# Antibody variants against a Mesorhizobium DUF995 protein

The target is a DUF995 domain-containing protein from Mesorhizobium: MAVFLLASTAPSHAESYSNLQGKGYETGKLSRGASGSLGWFVSNGEKKYFCRMRVGVAYVGNTGMVAFTSSGRQIPADRKVYENYTGGPDPSIPQLSDLKAGKPNARDVGSCGPAK

The starting antibody Fv, numbered sequentially along each chain, is: VH: QVQLVESGGGVVRPGRSLRLSCAASGFTLRLYSMNWVRQAPGKGLEWVAYINDQGDEKYYRDSVKGRFTISRDDSKNTLYLQMNSLRTEDTAVYYCARDVVIVGMRGDFIYIILVWGLGTTVTVSS VL: DIVMTQSPLSLSVTPGEPASISCRSSQSLLFNGEKNLLDWYLQKPGHSPQLLIYLVKNRLSGVPDRFSGSGSGTEYTLKISRVEAEDVGVYYCMQGLQFPRTFGQGTKLEIK

Here is the predicted structure of the unmutated complex.
Amino acid sequence: MAVFLLASTAPSHAESYSNLQGKGYETGKLSRGASGSLGWFVSNGEKKYFCRMRVGVAYVGNTGMVAFTSSGRQIPADRKVYENYTGGPDPSIPQLSDLKAGKPNARDVGSCGPAK
Amino acid sequence: QVQLVESGGGVVRPGRSLRLSCAASGFTLRLYSMNWVRQAPGKGLEWVAYINDQGDEKYYRDSVKGRFTISRDDSKNTLYLQMNSLRTEDTAVYYCARDVVIVGMRGDFIYIILVWGLGTTVTVSS
Amino acid sequence: DIVMTQSPLSLSVTPGEPASISCRSSQSLLFNGEKNLLDWYLQKPGHSPQLLIYLVKNRLSGVPDRFSGSGSGTEYTLKISRVEAEDVGVYYCMQGLQFPRTFGQGTKLEIK
């Protein structure tokens, strides 16, 4: 029986958010990591990661929208203007309340690195 | 209701100063980049100055650079234009104007002037 | 500075007839290979300017569909398919690509 070893070297120590969730890690509230980036601490009580947010815009309730700067600062965006520009409501855009509560979708989460 | 109301215009002699105020209501000024745009009597629109939402980036048209200063006091929800060394060619109605952000498909921010104030008149004459 | 040139500067139109306003920029307004940063404003008599069309062709909410914008690069057009009495005023194009933001000279629309 031959076993192929597929070596995939990622640059650095990144972890997948989906993998961490599959291992029973829990997502905290939206916060800033050591670098100042927005994201979430993801922990199982013994090990802890910081997972960077990968979100450009978020809906606010039924009518609002915010955009995020590169530093994670929120800027109001006009939801009607945005949806007119993009061709309508976009179900892939997260709710800000879900992001804040530590309930992002996997697509909203970027790389995860070890944290203390 | 979102509204911008300018004040502080008047009639002054060349070389004097005026400070224009722009009171914002119905929205939080600190979240938005702002502009001043002027219109000389019987003439078209002319952009004058810009300040970003953080207050740390400012731009001016060349003809006012060094004489005019845009500023904001977000605790008072008010934008200002300090106009020094006024000239007759500065005679105009002055509008404050608020940007809105559109996020492009590549995540770029595109700024559009959306909300305009009522205007205040500055007359500089001998 | 980017120079914006409008044509015509004055336009007199019979109600119900079409109108067309041209705007030319001294350089391309294309941003990131994707969007042309050209907006249209209307200033009705005695009023402040108001946004009509942003990014060449997108009507602001509440703007009638008889208004349409087109163009790319250095040439842009605003069309009104059937002019109505409330369309009277001065129309400006504006470029948002670089500071200083610059307007065209304006096109005064009147009813014949």
């Amino acid at each position: 029986m031959a076993v192929f070893l597929l070596a995939s070297t990622a640059p650095s120590h990144a972890e997948s958010y989906s993998n961490l969730q599959g291992k029973g890690y829990e997502t905290g509230k939206l916060s800033r990591g050591a670098s100042g980036s927005l994201g979430w601490f993801v922990s199982n009580g013994e090990k802890k990661y910081f997972c960077r947010m990968r979100v450009g815009v978020a809906y606010v309730g039924n009518t609002g929208m915010v955009a995020f700067t590169s530093s994670g600062r929120q800027i109001p965006a006009d939801r009607k203007v945005y949806e007119n520009y993009t061709g309508g409501p976009d179900p892939s855009i997260p709710q800000l309340s879900d992001l804040k509560a530590g309930k992002p979708n996997a697509r909203d989460v970027g790389s995860c690195g070890p944290a203390k | 209701q979102v509204q911008l109301v300018e004040s502080g215009g008047g009639v002054v002699r060349p070389g004097r100063s005026l400070r224009l105020s722009c009171a914002a209501s119905g929205f939080t000024l600190r979240l938005y980049s702002m502009n001043w745009v002027r219109q000389a009597p019987g003439k078209g629109l002319e952009w004058v100055a810009y300040i970003n939402d953080q207050g740390d980036e400012k731009y001016y048209r060349d003809s006012v650079k060094g004489r005019f200063t845009i500023s904001r006091d977000d605790s008072k929800n008010t934008l200002y234009l300090q106009m020094n060394s006024l000239r007759t060619e500065d005679t105009a109605v002055y509008y404050c104007a608020r940007d809105v952000v559109i996020v492009g498909m590549r995540g770029d921010f595109i700024y559009i002037i959306l909300v305009w104030g009522l205007g205040t008149t500055v007359t500089v004459s001998s | 500075d980017i120079v914006m040139t409008q044509s015509p500067l004055s336009l007199s139109v019979t109600p119900g007839e079409p109108a067309s306003i041209s705007c030319r920029s001294s350089q391309s307004l294309l941003f990131n290979g994707e969007k042309n940063l050209l907006d249209w404003y209307l200033q009705k008599p005695g009023h402040s300017p108001q946004l009509l069309i942003y990014l060449v062709k997108n009507r602001l909410s509440g703007v009638p569909d008889r208004f349409s914008g087109s163009g790319s690069g250095t040439e842009y057009t605003l069309k009104i398919s059937r002019v109505e009495a409330e369309d009277v005023g001065v129309y400006y194009c504006m470029q948002g690509l670089q500071f200083p933001r610059t307007f065209g000279q304006g096109t005064k629309l009147e009813i014949k």

All structures and outcomes here are computed predictions, and none has been checked by experiment.

Round 1. VH V101F ranks far lower than the starting design, which remains the baseline. VH Val101, in CDR-H3, rests against target Ile75, whereas the phenylalanine variant cannot be placed reliably. Both side chains are hydrophobic, so the difficulty may lie in trading a compact, branched group for a large ring.

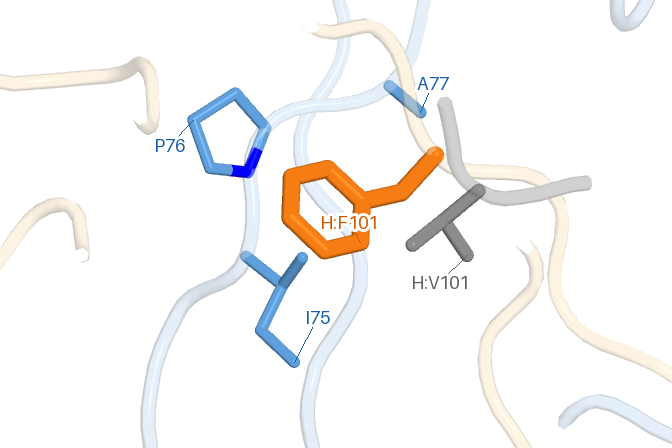
VH V101F, with the old side chain in gray, the new one in orange, and target Ile75, Pro76 and Ala77 in blue. These views use one predicted model apiece and draw its polar contacts as dashes; only those that persist from model to model count as bonds in the text.

Round 2. VH Q54E is predicted to destabilize the complex and is dropped. In CDR-H2, VH Gln54 lies against target Arg73 and hydrogen bonds to it. Glutamate might seem a natural partner for arginine, but the variant yields no dependable structure, leaving the preference for the neutral amide unexplained.

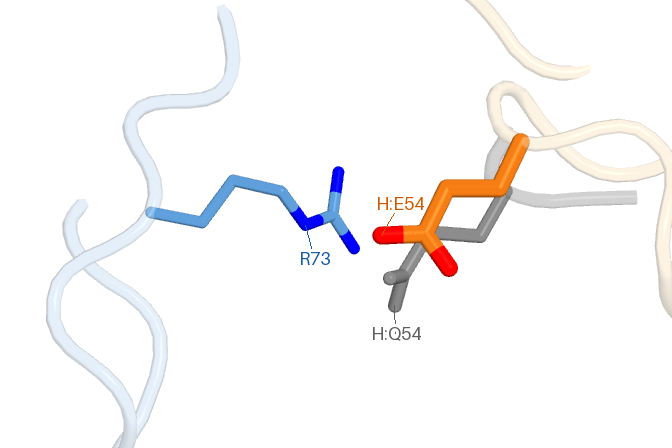
VH Q54E beside target Arg73.

Round 3. With VH L31I, the design ranks lower, so leucine stays. This CDR-H1 residue touches target Pro76. Isoleucine has the same size but branches closer to the backbone, which may suit the proline ring less well, although its placement is too uncertain to tell.

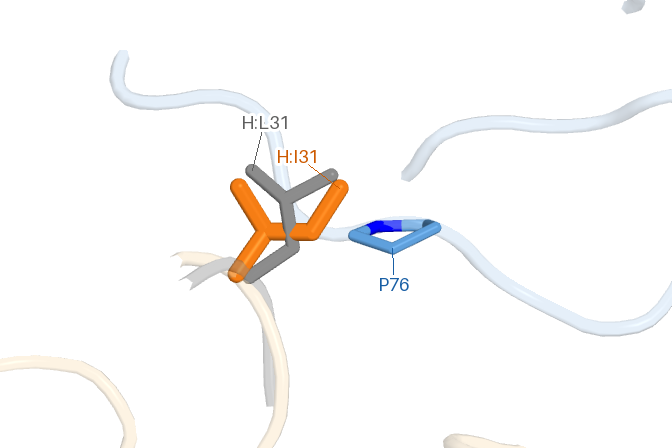
VH L31I with target Pro76.

Round 4. VH V100Y is predicted to destabilize the complex severely and is discarded. VH Val100 in CDR-H3 sits against Asp78 in a target loop. Tyrosine may need more room than this spot offers, but there is no trustworthy model of its contacts.

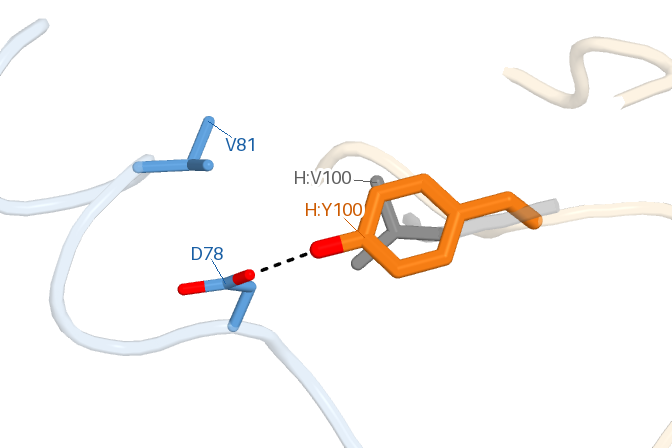
VH V100Y near target Asp78 and Val81.

Round 5. VH Y32V ranks lower, and the baseline holds. Like its CDR-H1 neighbor, VH Tyr32 leans on target Pro76. Aromatic rings often stack well against proline, and valine plausibly loses that broad surface. How the variant would sit on the target is unclear.

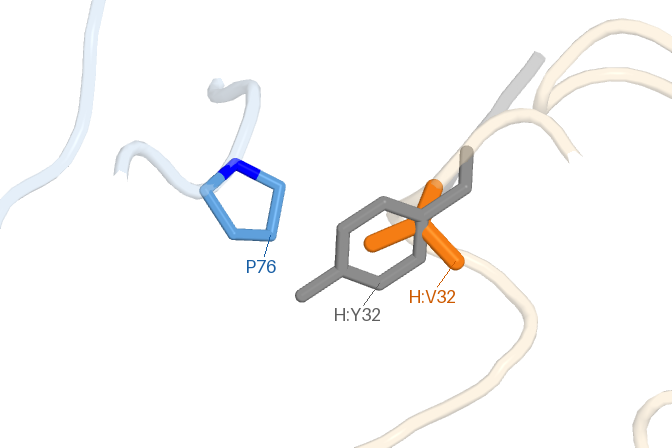
VH Y32V alongside target Pro76.

Round 6. VH V103R ranks far lower and is set aside. VH Val103 in CDR-H3 meets Val57 on a target strand, a contact between two small nonpolar groups. The arginine variant has no reliable pose, perhaps because a long, charged side chain is hard to accommodate there.

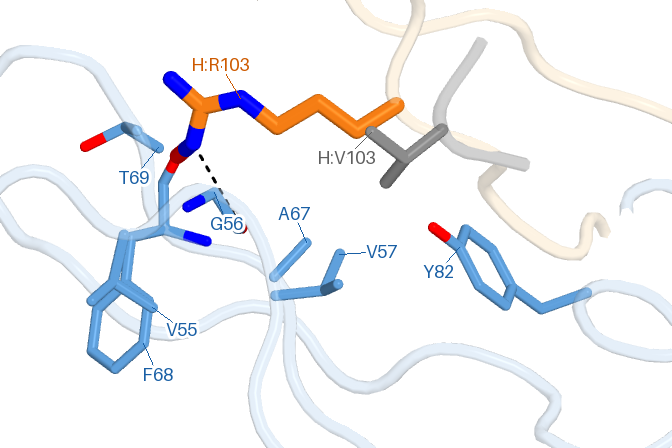
VH V103R among target Val55, Gly56, Val57, Ala67, Phe68, Thr69 and Tyr82.

Round 7. VL N58Y is predicted to stabilize the complex and joins the baseline. VL Asn58, in CDR-L2, only grazes Asn84 and Tyr85 on a target helix. The new tyrosine settles against target Tyr85, suggesting that its larger aromatic surface turns a marginal contact into a useful one.

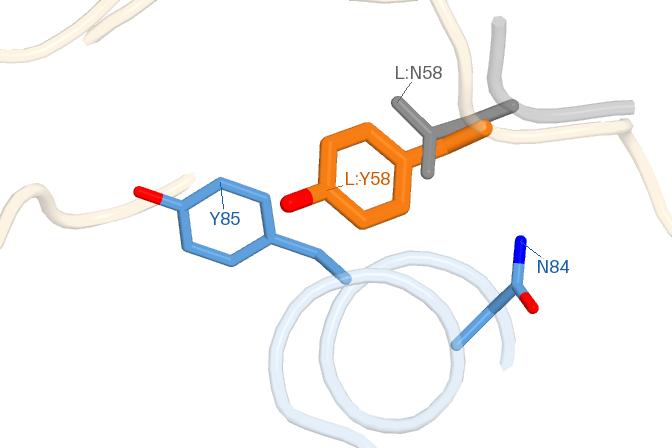
VL N58Y with target Asn84 and Tyr85.

Round 8. VL K35D ranks far higher and is carried forward with VL N58Y. In the baseline, VL Lys35 of CDR-L1 touches target Tyr85 but lacks the hydrogen bond it made in the starting design. Aspartate both touches that tyrosine and hydrogen bonds to it. A short carboxylate is a good acceptor for a tyrosine hydroxyl, which may account for the gain.

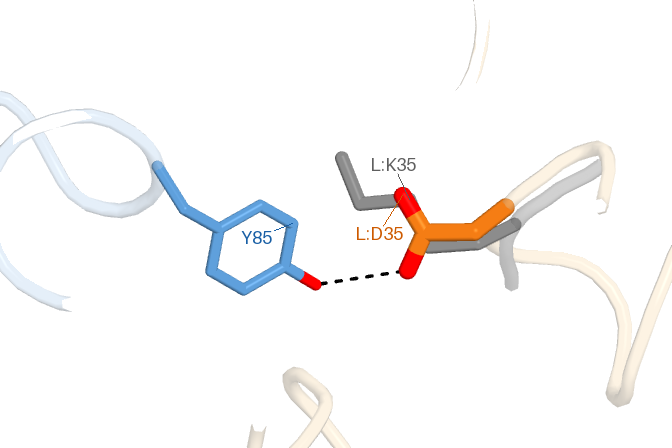
VL K35D beside target Tyr85.

Round 9. VH D53S is predicted to destabilize the complex, so aspartate is retained. VH Asp53 in CDR-H2 forms a salt bridge with target Arg73. Serine still hydrogen bonds to the arginine but is neutral, which suggests that the charge pairing adds something a hydrogen bond alone cannot supply.

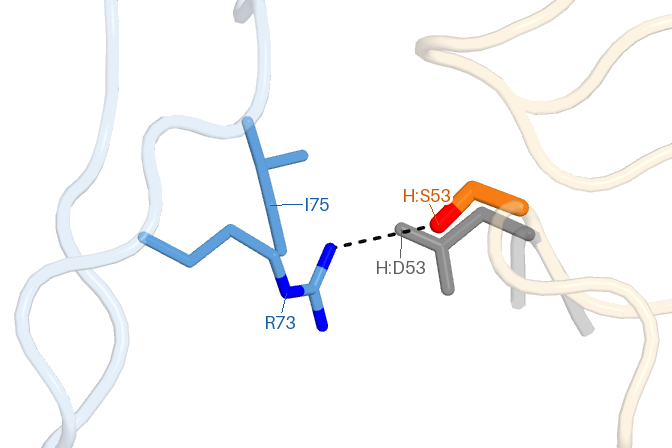
VH D53S near target Arg73 and Ile75.

Round 10. VL D35W ranks far lower, leaving VL Asp35 in place. Tryptophan keeps contact with target Tyr85 but gives up the hydrogen bond. VH Met105 and VL Leu55 also lose their packing against that tyrosine, although the backbone of VH Val103 gains a hydrogen bond to it. The bulky ring seems to disturb a cluster built from both chains.

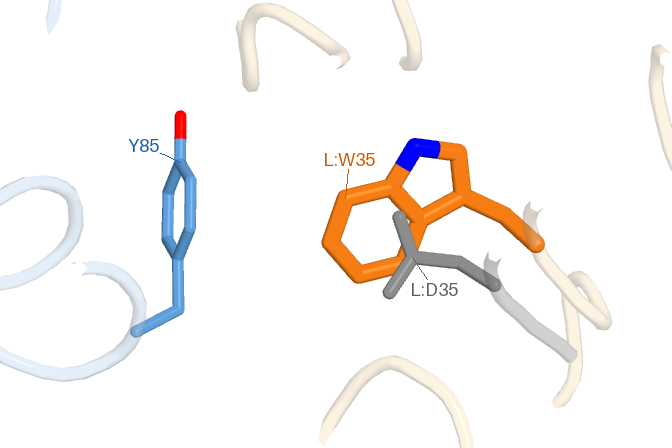
VL D35W with target Tyr85.

Round 11. VH V101F, now tried on the updated baseline, ranks lower and is not kept. Here valine contacts target Ile75 and Ala77. Phenylalanine retains both, reaches target Ala67 and forms a backbone-to-backbone hydrogen bond with target Asp78, while VH Ile102 picks up target Tyr82. These added contacts do not explain the decline, though fitting the ring may introduce strain.

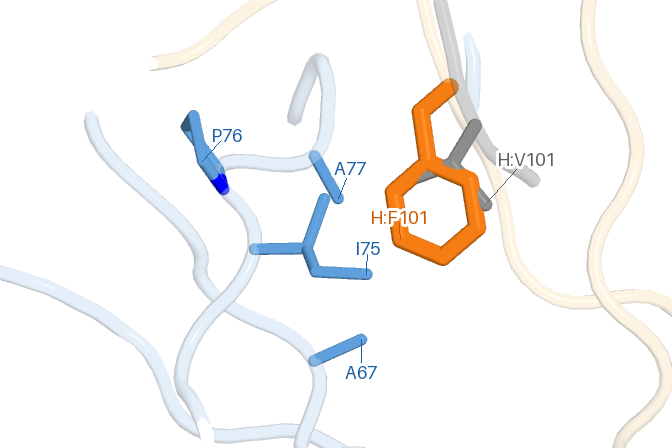
VH V101F among target Ala67, Ile75, Pro76 and Ala77.

Round 12. Together, VH M105R + VL G96S are predicted to stabilize the complex, and both enter the baseline. VH Met105 in CDR-H3 lies against target Tyr85 and Thr86. Arginine lets go of the threonine but stays against the tyrosine and adds hydrogen bonding to it, involving the backbone of each residue. Nearby, VH Val101 trades its contact with target Ala77 for a backbone hydrogen bond with target Asp78, and VH Ile102 gains target Tyr82. VL position 96, in CDR-L3, makes no consistent target contact as either glycine or serine. The arginine offers the more visible explanation, but neither change is tested alone, so the credit belongs to the pair.

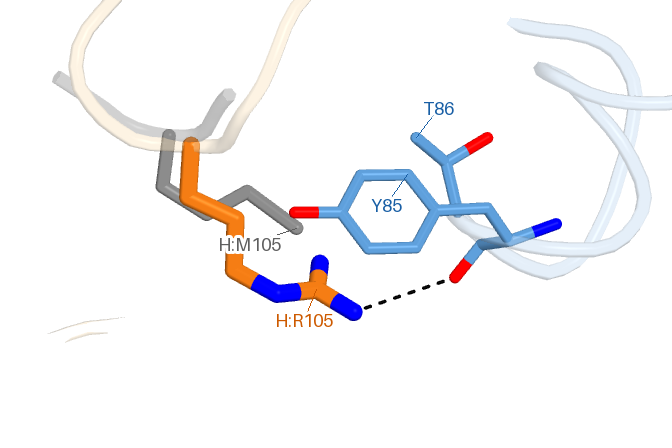
VH M105R alongside target Tyr85 and Thr86.

Round 13. VH Q54A + VH I110L ranks far lower, and neither change is kept. Alanine loses the hydrogen bond and packing that VH Gln54 provides at target Arg73. VH position 110 in CDR-H3 only brushes target Tyr85 with either side chain. The backbone bond from VH Val101 to target Asp78 also disappears, as does the contact between VH Ile102 and target Tyr82. Losing the glutamine is a plausible cause, but the leucine may contribute.

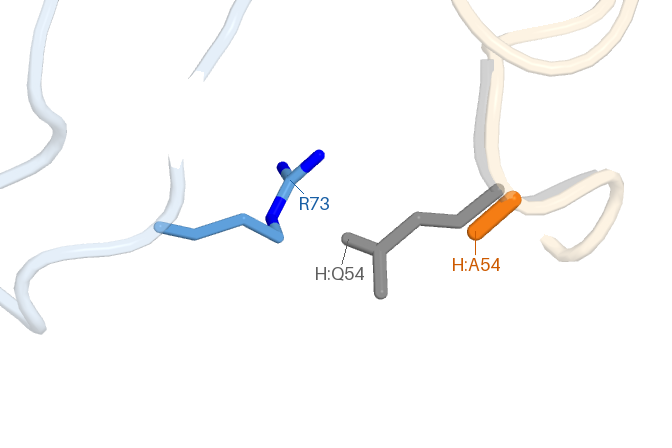
VH Q54A beside target Arg73.

Round 14. VH V101Y is predicted to destabilize the complex greatly, so the baseline stands. Tyrosine still touches target Ile75 but loses valine's backbone hydrogen bond with target Asp78. Taken with both phenylalanine rounds, this suggests that a large aromatic side chain fits poorly at this point in CDR-H3.

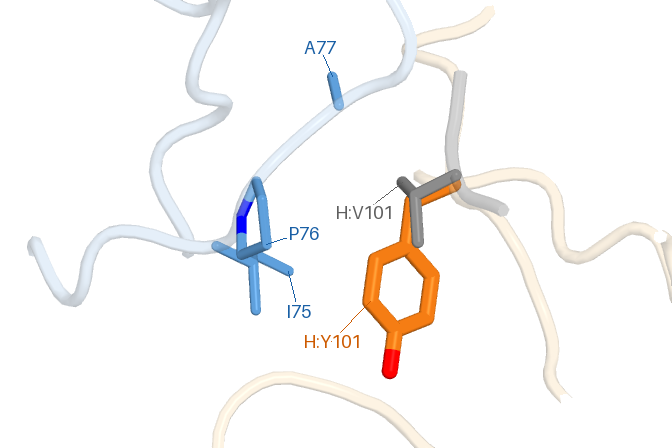
VH V101Y near target Ile75, Pro76 and Ala77.

The best design overall is the baseline from round 12, carrying VH M105R + VL K35D + VL N58Y + VL G96S. It ranks far higher than the starting design, and its interface is predicted with confidence.

Its sequence is: VH: QVQLVESGGGVVRPGRSLRLSCAASGFTLRLYSMNWVRQAPGKGLEWVAYINDQGDEKYYRDSVKGRFTISRDDSKNTLYLQMNSLRTEDTAVYYCARDVVIVGRRGDFIYIILVWGLGTTVTVSS VL: DIVMTQSPLSLSVTPGEPASISCRSSQSLLFNGEDNLLDWYLQKPGHSPQLLIYLVKYRLSGVPDRFSGSGSGTEYTLKISRVEAEDVGVYYCMQSLQFPRTFGQGTKLEIK

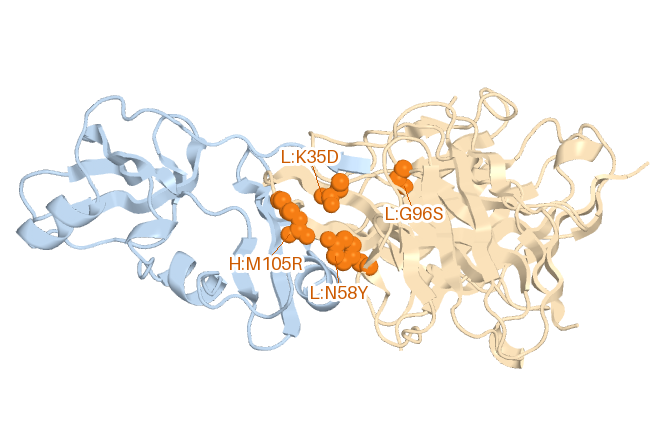
The whole final complex, with the target in pale blue, the binder in pale orange and the side chains that differ from the start as orange spheres.

What does this target want from a binder? The predictions favor surrounding Tyr85 on the target helix from both chains. That means a short hydrogen bond acceptor at VL Asp35, an aromatic ring at VL Tyr58 and nonpolar packing from VL Leu55. VH Arg105, favored in combination with VL Ser96, adds packing and hydrogen bonds. Along the same helix, the framework residue VL Tyr54 hydrogen bonds to target Asn84 and the backbone of target Val81, while the backbone of VL Arg59 also bonds to target Asn84.

Elsewhere in CDR-H3, the models favor compact hydrophobic side chains: VH Val100 at target Asp78, VH Val101 at target Ile75 and VH Val103 at target Val57. VH Ile102 against the helix and VH Phe109 across target Ala67, Phe68, Thr69 and Ile75 extend this surface, though neither is varied. Target Arg73 is best served by a negative charge at VH Asp53 and a neutral amide at VH Gln54, and target Pro76 by VH Leu31 and the ring of VH Tyr32.

The predictions argue against aromatic bulk at VH positions 100 and 101 or VL position 35, and against arginine at VH position 103. They also disfavor giving up the salt bridge to target Arg73, adding a second acid at VH position 54, or reshaping the side chains that meet target Pro76.